Researcher: A tyrosine on a target loop sits among four nanobody side chains. The target is glutathione-specific gamma-glutamylcyclotransferase from a Paracoccaceae bacterium.

The target sequence is MNKSYFFGYGSLVNIHTHSYLPYEKANIAGWRRKWCYTKFRDTPFLSAHFVDHGQISGLIALVPNNDWSALDERENGYDRTKIPFYSDNNDGISEIQIYHVPDRNLSNYRSKKGIILSYLDCVIKGYLKQFGEEGVADFFETTDGWNCKIFNDRLNPIYPRHVELSPYERSLVDYYLKRAKKK

The starting nanobody is QVQLVESGGGLVQAGGSLRLSCAASGRTSSAYAMGWFRQAQGKEREFVATINLYSSRTYYTNSVKGRFTISRDDATNTVYLQMNSLKPEDTAIYYCAAIRSFIFVSGRLYLTPAYWGQGTQVTVSS

In silico complex, binder last:
């Protein structure tokens, strides 16, 4: 049986937001994450794009029975793209896809709300669990588009898959976010 | 645009050696790695060897480990495949490729070539 996997680089790295199994830690060269605005909301989406030099960490996970319908609904506003590859691994992986915001959905609006902090909290908690503090630092270093506003919704989270953060986790997000915005 | 030209193929008896060369011209700054792939008649193209252009780390398919060595010469922008102890099953068209992307999962590589050479024939007689 040919197996289809996704490569997750945002909230999909937080395994508490979904039940896709099995999953494994992975890196993809030639890609970077970026914040981008869309036609759908006044807050940016986290996307990924192909670059000459770059590498991002994430997870790959099985899409059971090659049924992408639930993931496509969750990732409304994104397209998925097959990453063509050659491999001699004997693991049955025949397909890996990555979600990204297509050009047709992008918007140039500048007076919108910024990054939803409850969303970023969810993503960073996932990265901390999978990759530790070094992985969190790397997330910020390998993501573009930090020069936008921050919508601090922690008291009344608007992200559907929001998570509770410990004081340590909150301070970690705040520290690296402040560093990323100064660059 | 990258252009890749393979050379060094030919006819050799089993147990013999050949050295393939891949001369790259044009802009190679977007490639993370260079690699060799091969295609036997009637079969799918398969991975043989790759060399990371930044770390010089090499990776080989299991059937060629210990027999084949990939290397590069930065001064001439050339990648080599030294093939020793050749077997009839090594008979194939060998392609050089520039690899712009890859996925690494727990020691496993999934390679995304962007540019290919036209290939050079290697025939190993018994």
């Amino acid at each position: 049986m040919n197996k289809s996997y996704f490569f997750g680089y945002g909230s999909l790295v937080n395994i508490h937001t979904h039940s896709y199994l099995p999953y494994e830690k992975a890196n993809i060269a030639g890609w970077r994450r970026k914040w981008c605005y869309t036609k759908f909301r006044d807050t940016p989406f986290l996307s990924a794009h192909f670059v000459d030099h770059g590498q991002i960490s994430g997870l790959i996970a099985l899409v059971p029975n090659n049924d992408w319908s639930a993931l496509d609904e969750r990732e409304n506003g994104y397209d998925r793209t097959k990453i063509p590859f050659y491999s001699d691994n004997n693991d049955g992986i025949s397909e890996i896809q990555i979600y990204h915001v297509p050009d047709r959905n992008l918007s140039n609006y500048r007076s919108k709300k910024g990054i939803i902090l409850s969303y970023l909290d969810c993503v960073i908690k996932g990265y901390l669990k999978q990759f530790g503090e070094e992985g969190v630092a790397d997330f910020f270093e390998t993501t573009d588009g930090w020069n936008c506003k921050i919508f601090n919704d922690r008291l009344n989270p608007i992200y559907p898959r929001h998570v509770e953060l410990s004081p340590y986790e909150r301070s970690l997000v705040d520290y690296y976010l402040k560093r990323a915005k100064k660059k | 645009q990258v252009q890749l030209v393979e050379s060094g193929g030919g006819l050799v008896q089993a147990g013999g050696s050949l050295r393939l060369s891949c001369a790259a011209s044009g802009r190679t700054s977007s490639a993370y790695a260079m690699g060799w792939f091969r295609q036997a008649q009637g079969k799918e193209r398969e991975f043989v060897a790759t060399i990371n252009l930044y770390s010089s780390r090499t990776y080989y398919t299991n059937s060629v480990k210990g027999r084949f060595t990939i290397s590069r010469d930065d001064a001439t922008n050339t990648v080599y495949l030294q093939m020793n102890s050749l077997k009839p099953e090594d008979t194939a068209i060998y392609y050089c490729a520039a690899i712009r992307s890859f996925i690494f999962v727990s020691g496993r590589l999934y390679l995304t070539p962007a540019y290919w050479g036209q290939g050079t024939q290697v025939t190993v007689s018994s």

Numbering each chain sequentially, how do they meet?

Modeller: All structures here are computed, and every verdict on binding is a prediction from a modelled interface, not a measurement. That target residue is Tyr86, cradled by the binder's Phe37, Arg45, Pro113 and Trp116. The binder's CDR3 loop makes backbone hydrogen bonds to target Asn27, Ala29 and Tyr86, while CDR1 and CDR2 lie near target Asp52 and His53.

Researcher: Which way does affinity shift on mutating the binder's CDR3 phenylalanine 102 to methionine, leucine 111 to glycine and threonine 112 to tyrosine?

Modeller: Sharply downward, by prediction. The originals hydrogen-bond to the backbone of target Ala29, Tyr86 and Pro84, respectively. This design has no reliable pose, so I can only infer that flexible glycine or bulky tyrosine may unsettle the loop.

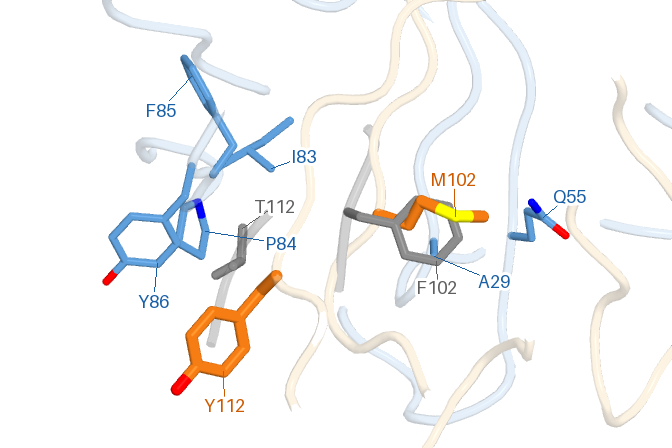
Phenylalanine 102 to methionine and threonine 112 to tyrosine near target Ala29 and Pro84, with old side chains gray, new ones orange and target residues blue. Dashes in these pictures mark polar contacts in a single prediction; the text follows the consensus of the predictions, so the two can differ.

Researcher: How does recognition change with tyrosine 32 to tryptophan in CDR1, phenylalanine 102 to arginine and phenylalanine 104 to tryptophan?

Modeller: Predicted recognition worsens greatly. Arg102 and Trp104 keep their backbone bonds to target Ala29 and Asn27, but Trp32 loses tyrosine's hold on target Ala29, His53 and Gly54. Its larger ring may fit poorly, though the mutations are not separated.

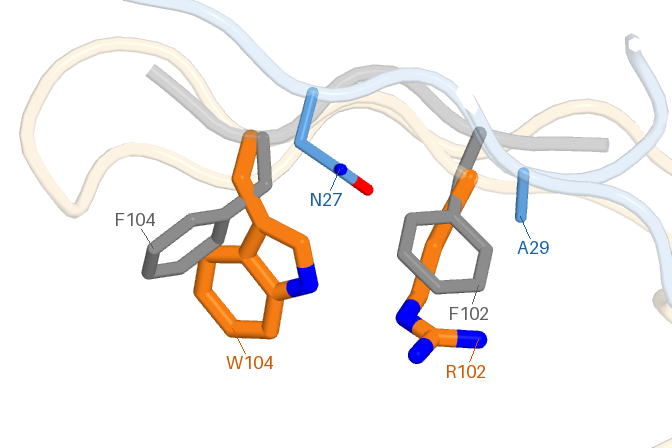
Phenylalanine 102 to arginine and phenylalanine 104 to tryptophan, with target Asn27 and Ala29.

Researcher: Are serine 30 to glycine, phenylalanine 102 to methionine and leucine 109 to isoleucine harmful or helpful?

Modeller: Helpful, in the model, and this becomes the parent, the design that further mutations build on. In CDR1, Gly30 trades packing against target Asp52 for a backbone hydrogen bond, perhaps through added flexibility. Met102 and Ile109 preserve their backbone bonds. Methionine's success in this company suggests the earlier trouble lies at 111 or 112.

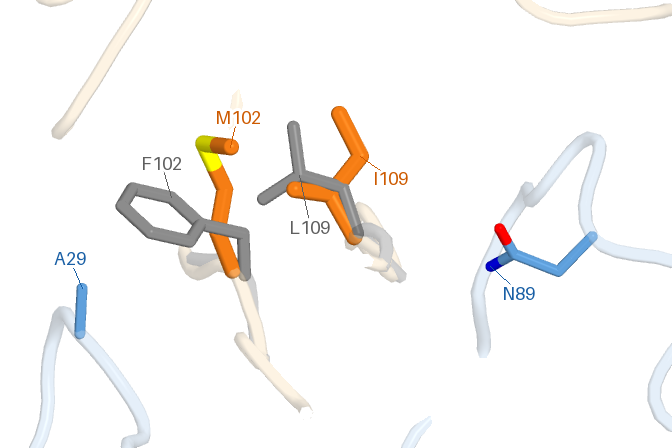
Leucine 109 to isoleucine and phenylalanine 102 to methionine, with target Asn89 and Ala29.

Researcher: What happens to binding with tyrosine 32 to arginine and, in CDR2, tyrosine 54 to serine?

Modeller: It is expected to go down, so the parent stays. Arg32 still lies against target Ala29 and adds Gly30, but Ser54 loses the contact with target His53. Serine is probably too short to replace the ring.

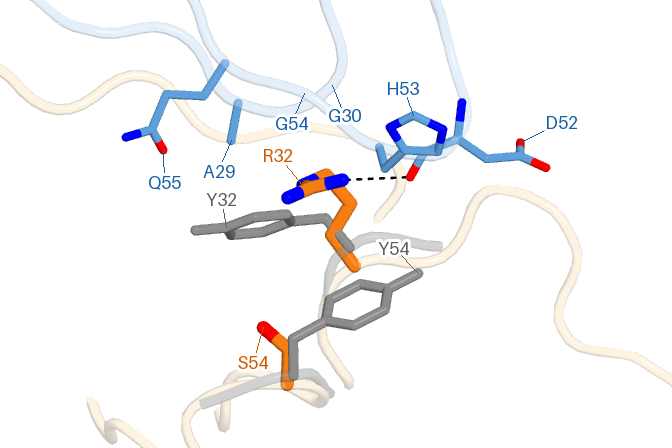
Tyrosine 32 to arginine and tyrosine 54 to serine, with target Ala29, Gly30 and His53.

Researcher: Is the binder improved by serine 29 to threonine in CDR1 and tyrosine 110 to arginine in CDR3?

Modeller: It appears not; predicted binding worsens greatly. Position 29 only grazes target Asp52 either way. Arg110 keeps contact with target Phe85 and Ser87 and turns a hydrogen bond to Asp91 into a salt bridge, but the binder loses bonds to target Ser87 and Asp88. Charge pairing may be a poor exchange for a ring here.

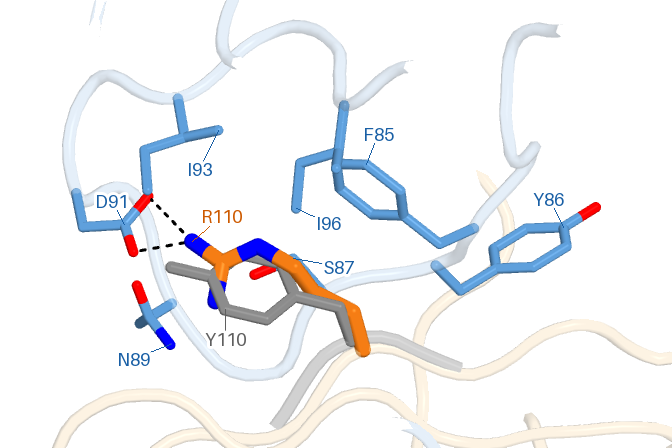
Tyrosine 110 to arginine, with target Phe85, Ser87 and Asp91.

Researcher: Where does affinity move with serine 101 to arginine and tyrosine 110 to glutamate?

Modeller: Far downward, the model predicts, with no dependable pose. In the parent, Ser101 brushes target Ala29, Gly30 and Trp31, where arginine might be crowded. Glutamate would replace a hydrogen bond to target Asp91 with a like charge. Either could contribute.

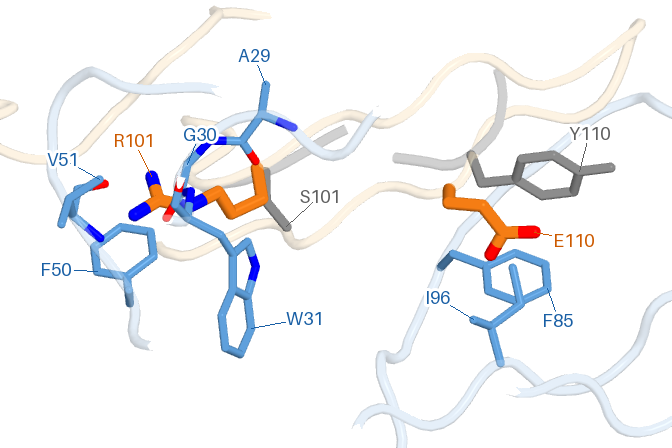
Serine 101 to arginine and tyrosine 110 to glutamate, laid onto the parent's pose near target Trp31 and Phe85.

Researcher: How do serine 101 to threonine and threonine 112 to asparagine alter recognition?

Modeller: Predicted recognition improves, making this the new parent. Thr101 goes from light contact to packing against target Ile28 and Trp31, and hydrogen-bonds to Trp31. Its extra methyl plausibly suits those nonpolar neighbours. Asn112 retains the bond to target Pro84 and also reaches Ile83, so both may contribute.

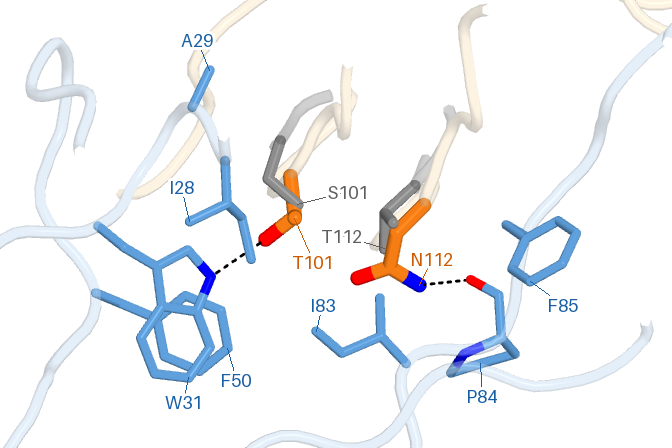
Serine 101 to threonine and threonine 112 to asparagine, with target Ile28, Trp31, Ile83 and Pro84.

Researcher: Do tyrosine 54 to leucine and proline 113 to isoleucine harm or help the complex?

Modeller: They are predicted to harm it. Leu54 keeps target His53 but loses Asp52, and Ile113 only skims target Tyr86, where proline sits snugly. The binder's framework Glu46 also comes near target Asp88, pairing like charges. Proline's compact ring may help hold this region in place.

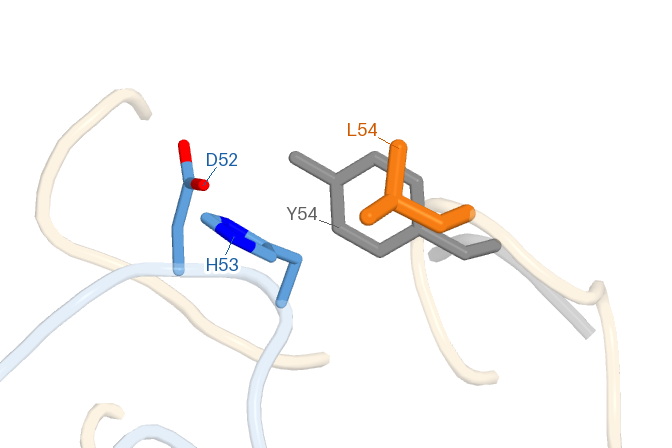
Tyrosine 54 to leucine, with target Asp52 and His53.

Researcher: What becomes of binding with tyrosine 32 to phenylalanine and phenylalanine 104 to tryptophan?

Modeller: It likely stays put in the prediction, and the parent is retained. Phe32 rests on target Ala29 as tyrosine does, suggesting the hydroxyl is dispensable here. Trp104 keeps target Asn27 and adds Ala29 and Gln55, while Thr101 loses packing against target Trp31. The added contacts bring no net gain.

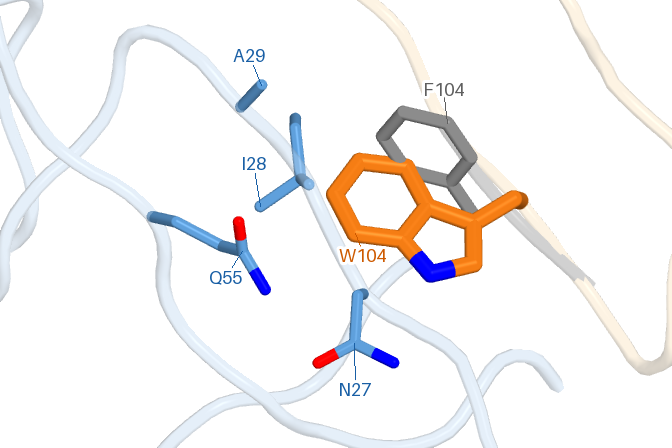
Phenylalanine 104 to tryptophan, with target Asn27, Ala29 and Gln55.

Researcher: Do tyrosine 110 to valine and leucine 111 to phenylalanine improve the binder?

Modeller: Apparently not; modelled binding is far weaker. Phe111 keeps its backbone bond to target Tyr86 and adds packing there. Val110, however, touches only target Phe85, giving up Ser87 and the bond to Asp91. Valine lacks tyrosine's reach and polar tip, which may explain the loss.

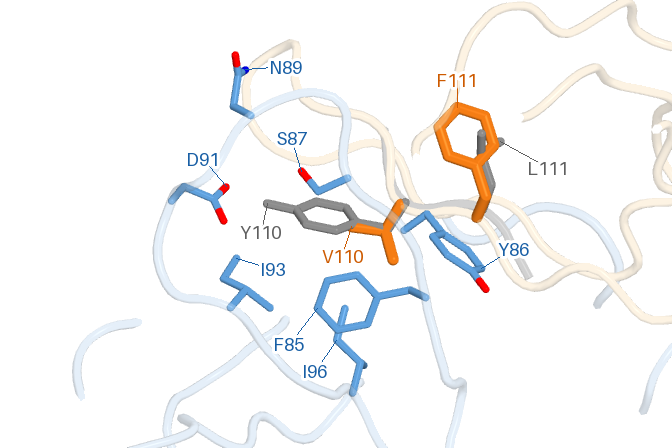
Tyrosine 110 to valine and leucine 111 to phenylalanine, with target Phe85, Tyr86, Ser87 and Asp91.

Researcher: In which direction do tyrosine 32 to lysine, tyrosine 54 to leucine and arginine 108 to tyrosine shift affinity?

Modeller: Predicted affinity drops steeply, and the pose is uncertain. The parent's Arg108, in CDR3, forms salt bridges with target Glu24 and Asp91, which neutral tyrosine cannot reproduce. The rings beside target Ala29 and His53 go too, so I cannot single out a cause.

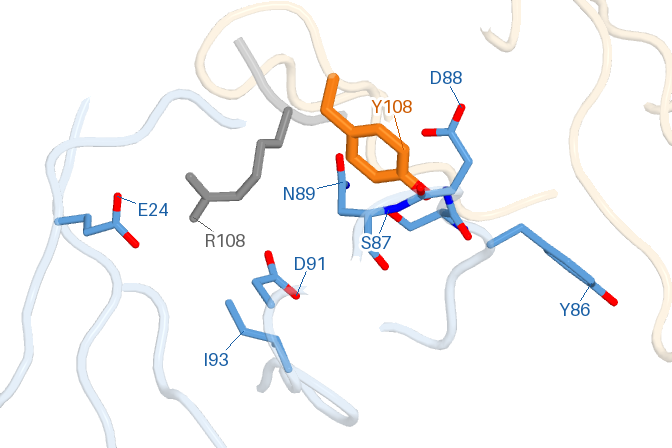
Arginine 108 to tyrosine, laid onto the parent's pose near target Glu24, Asn89 and Asp91.

Researcher: How is recognition affected by alanine 31 to glycine in CDR1, arginine 100 to methionine and isoleucine 109 to lysine?

Modeller: It is computed to worsen greatly. Gly31 still grazes target Asp52, and Met100 still meets target Phe50. Lys109 keeps the backbone bond to target Asn89 but loses that to Ser87, and the binder's Gly30 lets go of Asp52. These modest changes do not fully explain the drop.

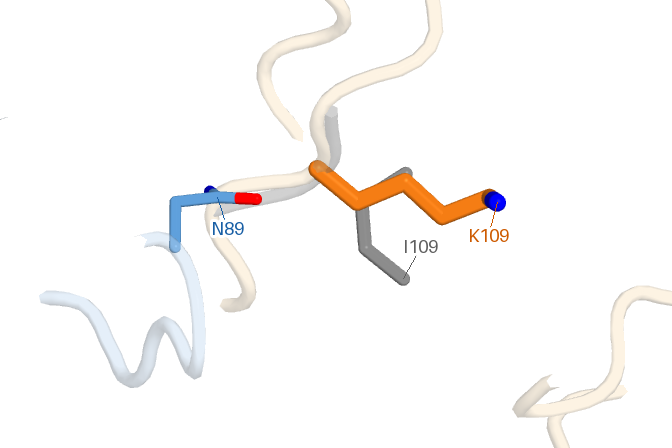
Isoleucine 109 to lysine, with target Asn89.

Researcher: Are arginine 108 to asparagine and isoleucine 109 to proline helpful or harmful?

Modeller: Harmful, by prediction. Asn108 forfeits both salt bridges to target Glu24 and Asp91, and Pro109 loses the backbone bonds to target Ser87 and Asn89. Asparagine is short and neutral, and proline has no amide hydrogen to donate, so both are plausible causes.

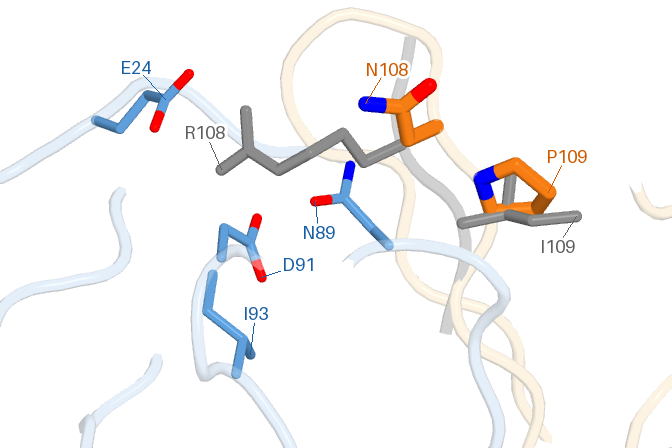
Arginine 108 to asparagine and isoleucine 109 to proline, with target Glu24, Asn89 and Asp91.

Researcher: What happens to binding with isoleucine 103 to leucine and alanine 114 to isoleucine, both in CDR3?

Modeller: Predicted binding goes up, and this becomes the parent. Leu103 keeps target Ile28 and Ile96, and exchanges Ile83 for Phe7, Ile60 and Phe85. Branching farther from the backbone may fill this hydrophobic pocket better. Position 114 has no lasting target contact either way, though an indirect effect is possible.

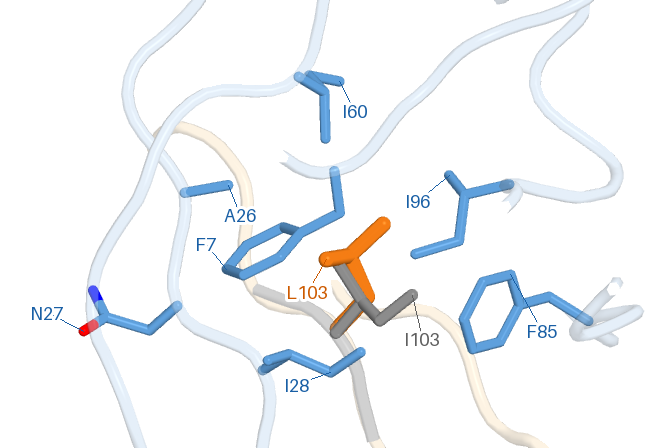
Isoleucine 103 to leucine, with target Phe7, Ile28, Ile60, Phe85 and Ile96.

Researcher: Is the binder better for tyrosine 32 to serine, phenylalanine 104 to leucine and isoleucine 109 to arginine?

Modeller: It appears not; predicted binding falls heavily and the pose shifts. Ser32 loses target Gly30 and Gln55 and scarcely reaches Ala29. Leu104 abandons the backbone bond to target Asn27 for packing against Glu24, Ala26 and Ile60. Arg109 trades target Asn89 for a salt bridge with Asp88, which seemingly cannot offset the displacement.

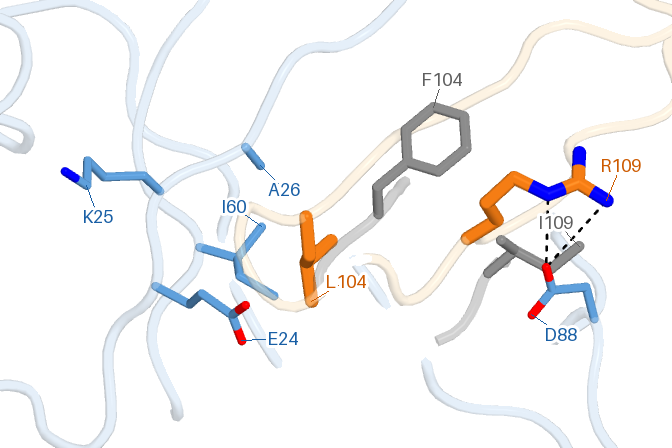
Phenylalanine 104 to leucine and isoleucine 109 to arginine near target Glu24, Ala26, Ile60 and Asp88, with the parent laid onto the new pose.

Researcher: Which way do threonine 101 to proline and methionine 102 to leucine move affinity?

Modeller: Strongly downward, in the model. Pro101 loses the bond to target Trp31 and the packing against Ile28, Trp31, Ile83 and Phe85. Leu102 picks up three of those residues and keeps its backbone bond to target Ala29. Proline lacks threonine's hydroxyl and may distort the loop.

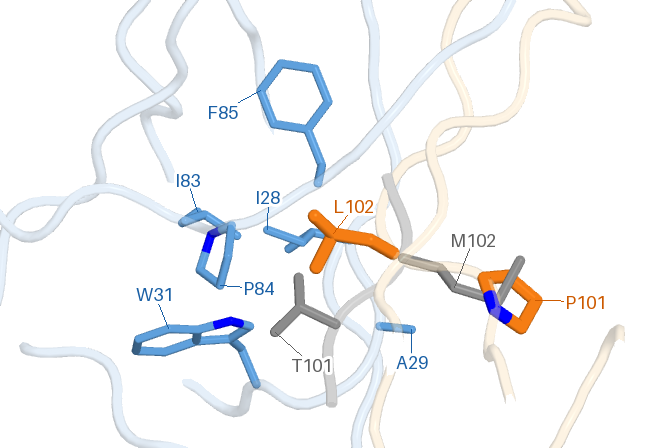
Threonine 101 to proline and methionine 102 to leucine, with target Ile28, Trp31, Ile83 and Phe85.

Researcher: Which design is best overall, and what does this target want?

Modeller: The best carries Gly30, Thr101, Met102, Leu103, Ile109, Asn112 and Ile114. It has a confident modelled interface and is predicted to bind far better than the start.

Its sequence is QVQLVESGGGLVQAGGSLRLSCAASGRTSGAYAMGWFRQAQGKEREFVATINLYSSRTYYTNSVKGRFTISRDDATNTVYLQMNSLKPEDTAIYYCAAIRTMLFVSGRIYLNPIYWGQGTQVTVSS

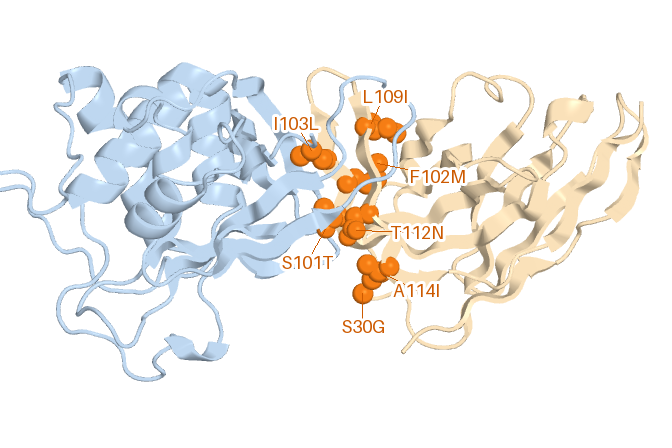
The whole final complex, with the target pale blue, the binder pale orange and side chains differing from the start as orange spheres.

Modeller: The predictions favor a CDR3 that keeps its backbone bonds to target Asn27, Ala29, Tyr86 and Asn89. They favor leucine at binder position 103 for the hydrophobic pocket, threonine at 101 beside target Trp31, and a modest polar side chain at 112. The target's acidic Glu24 and Asp91 suit the binder's Arg108, with Tyr110 spanning target Phe85 to Asp91. Rings at binder positions 32, 54 and 104 are worth keeping, as is the cradle around target Tyr86, including Pro113.

The predictions argue against proline at 101 or 109, positive charge at 109, and replacing Arg108 or Tyr110, even to gain a salt bridge. Because mutations come in groups, each preference remains an inference.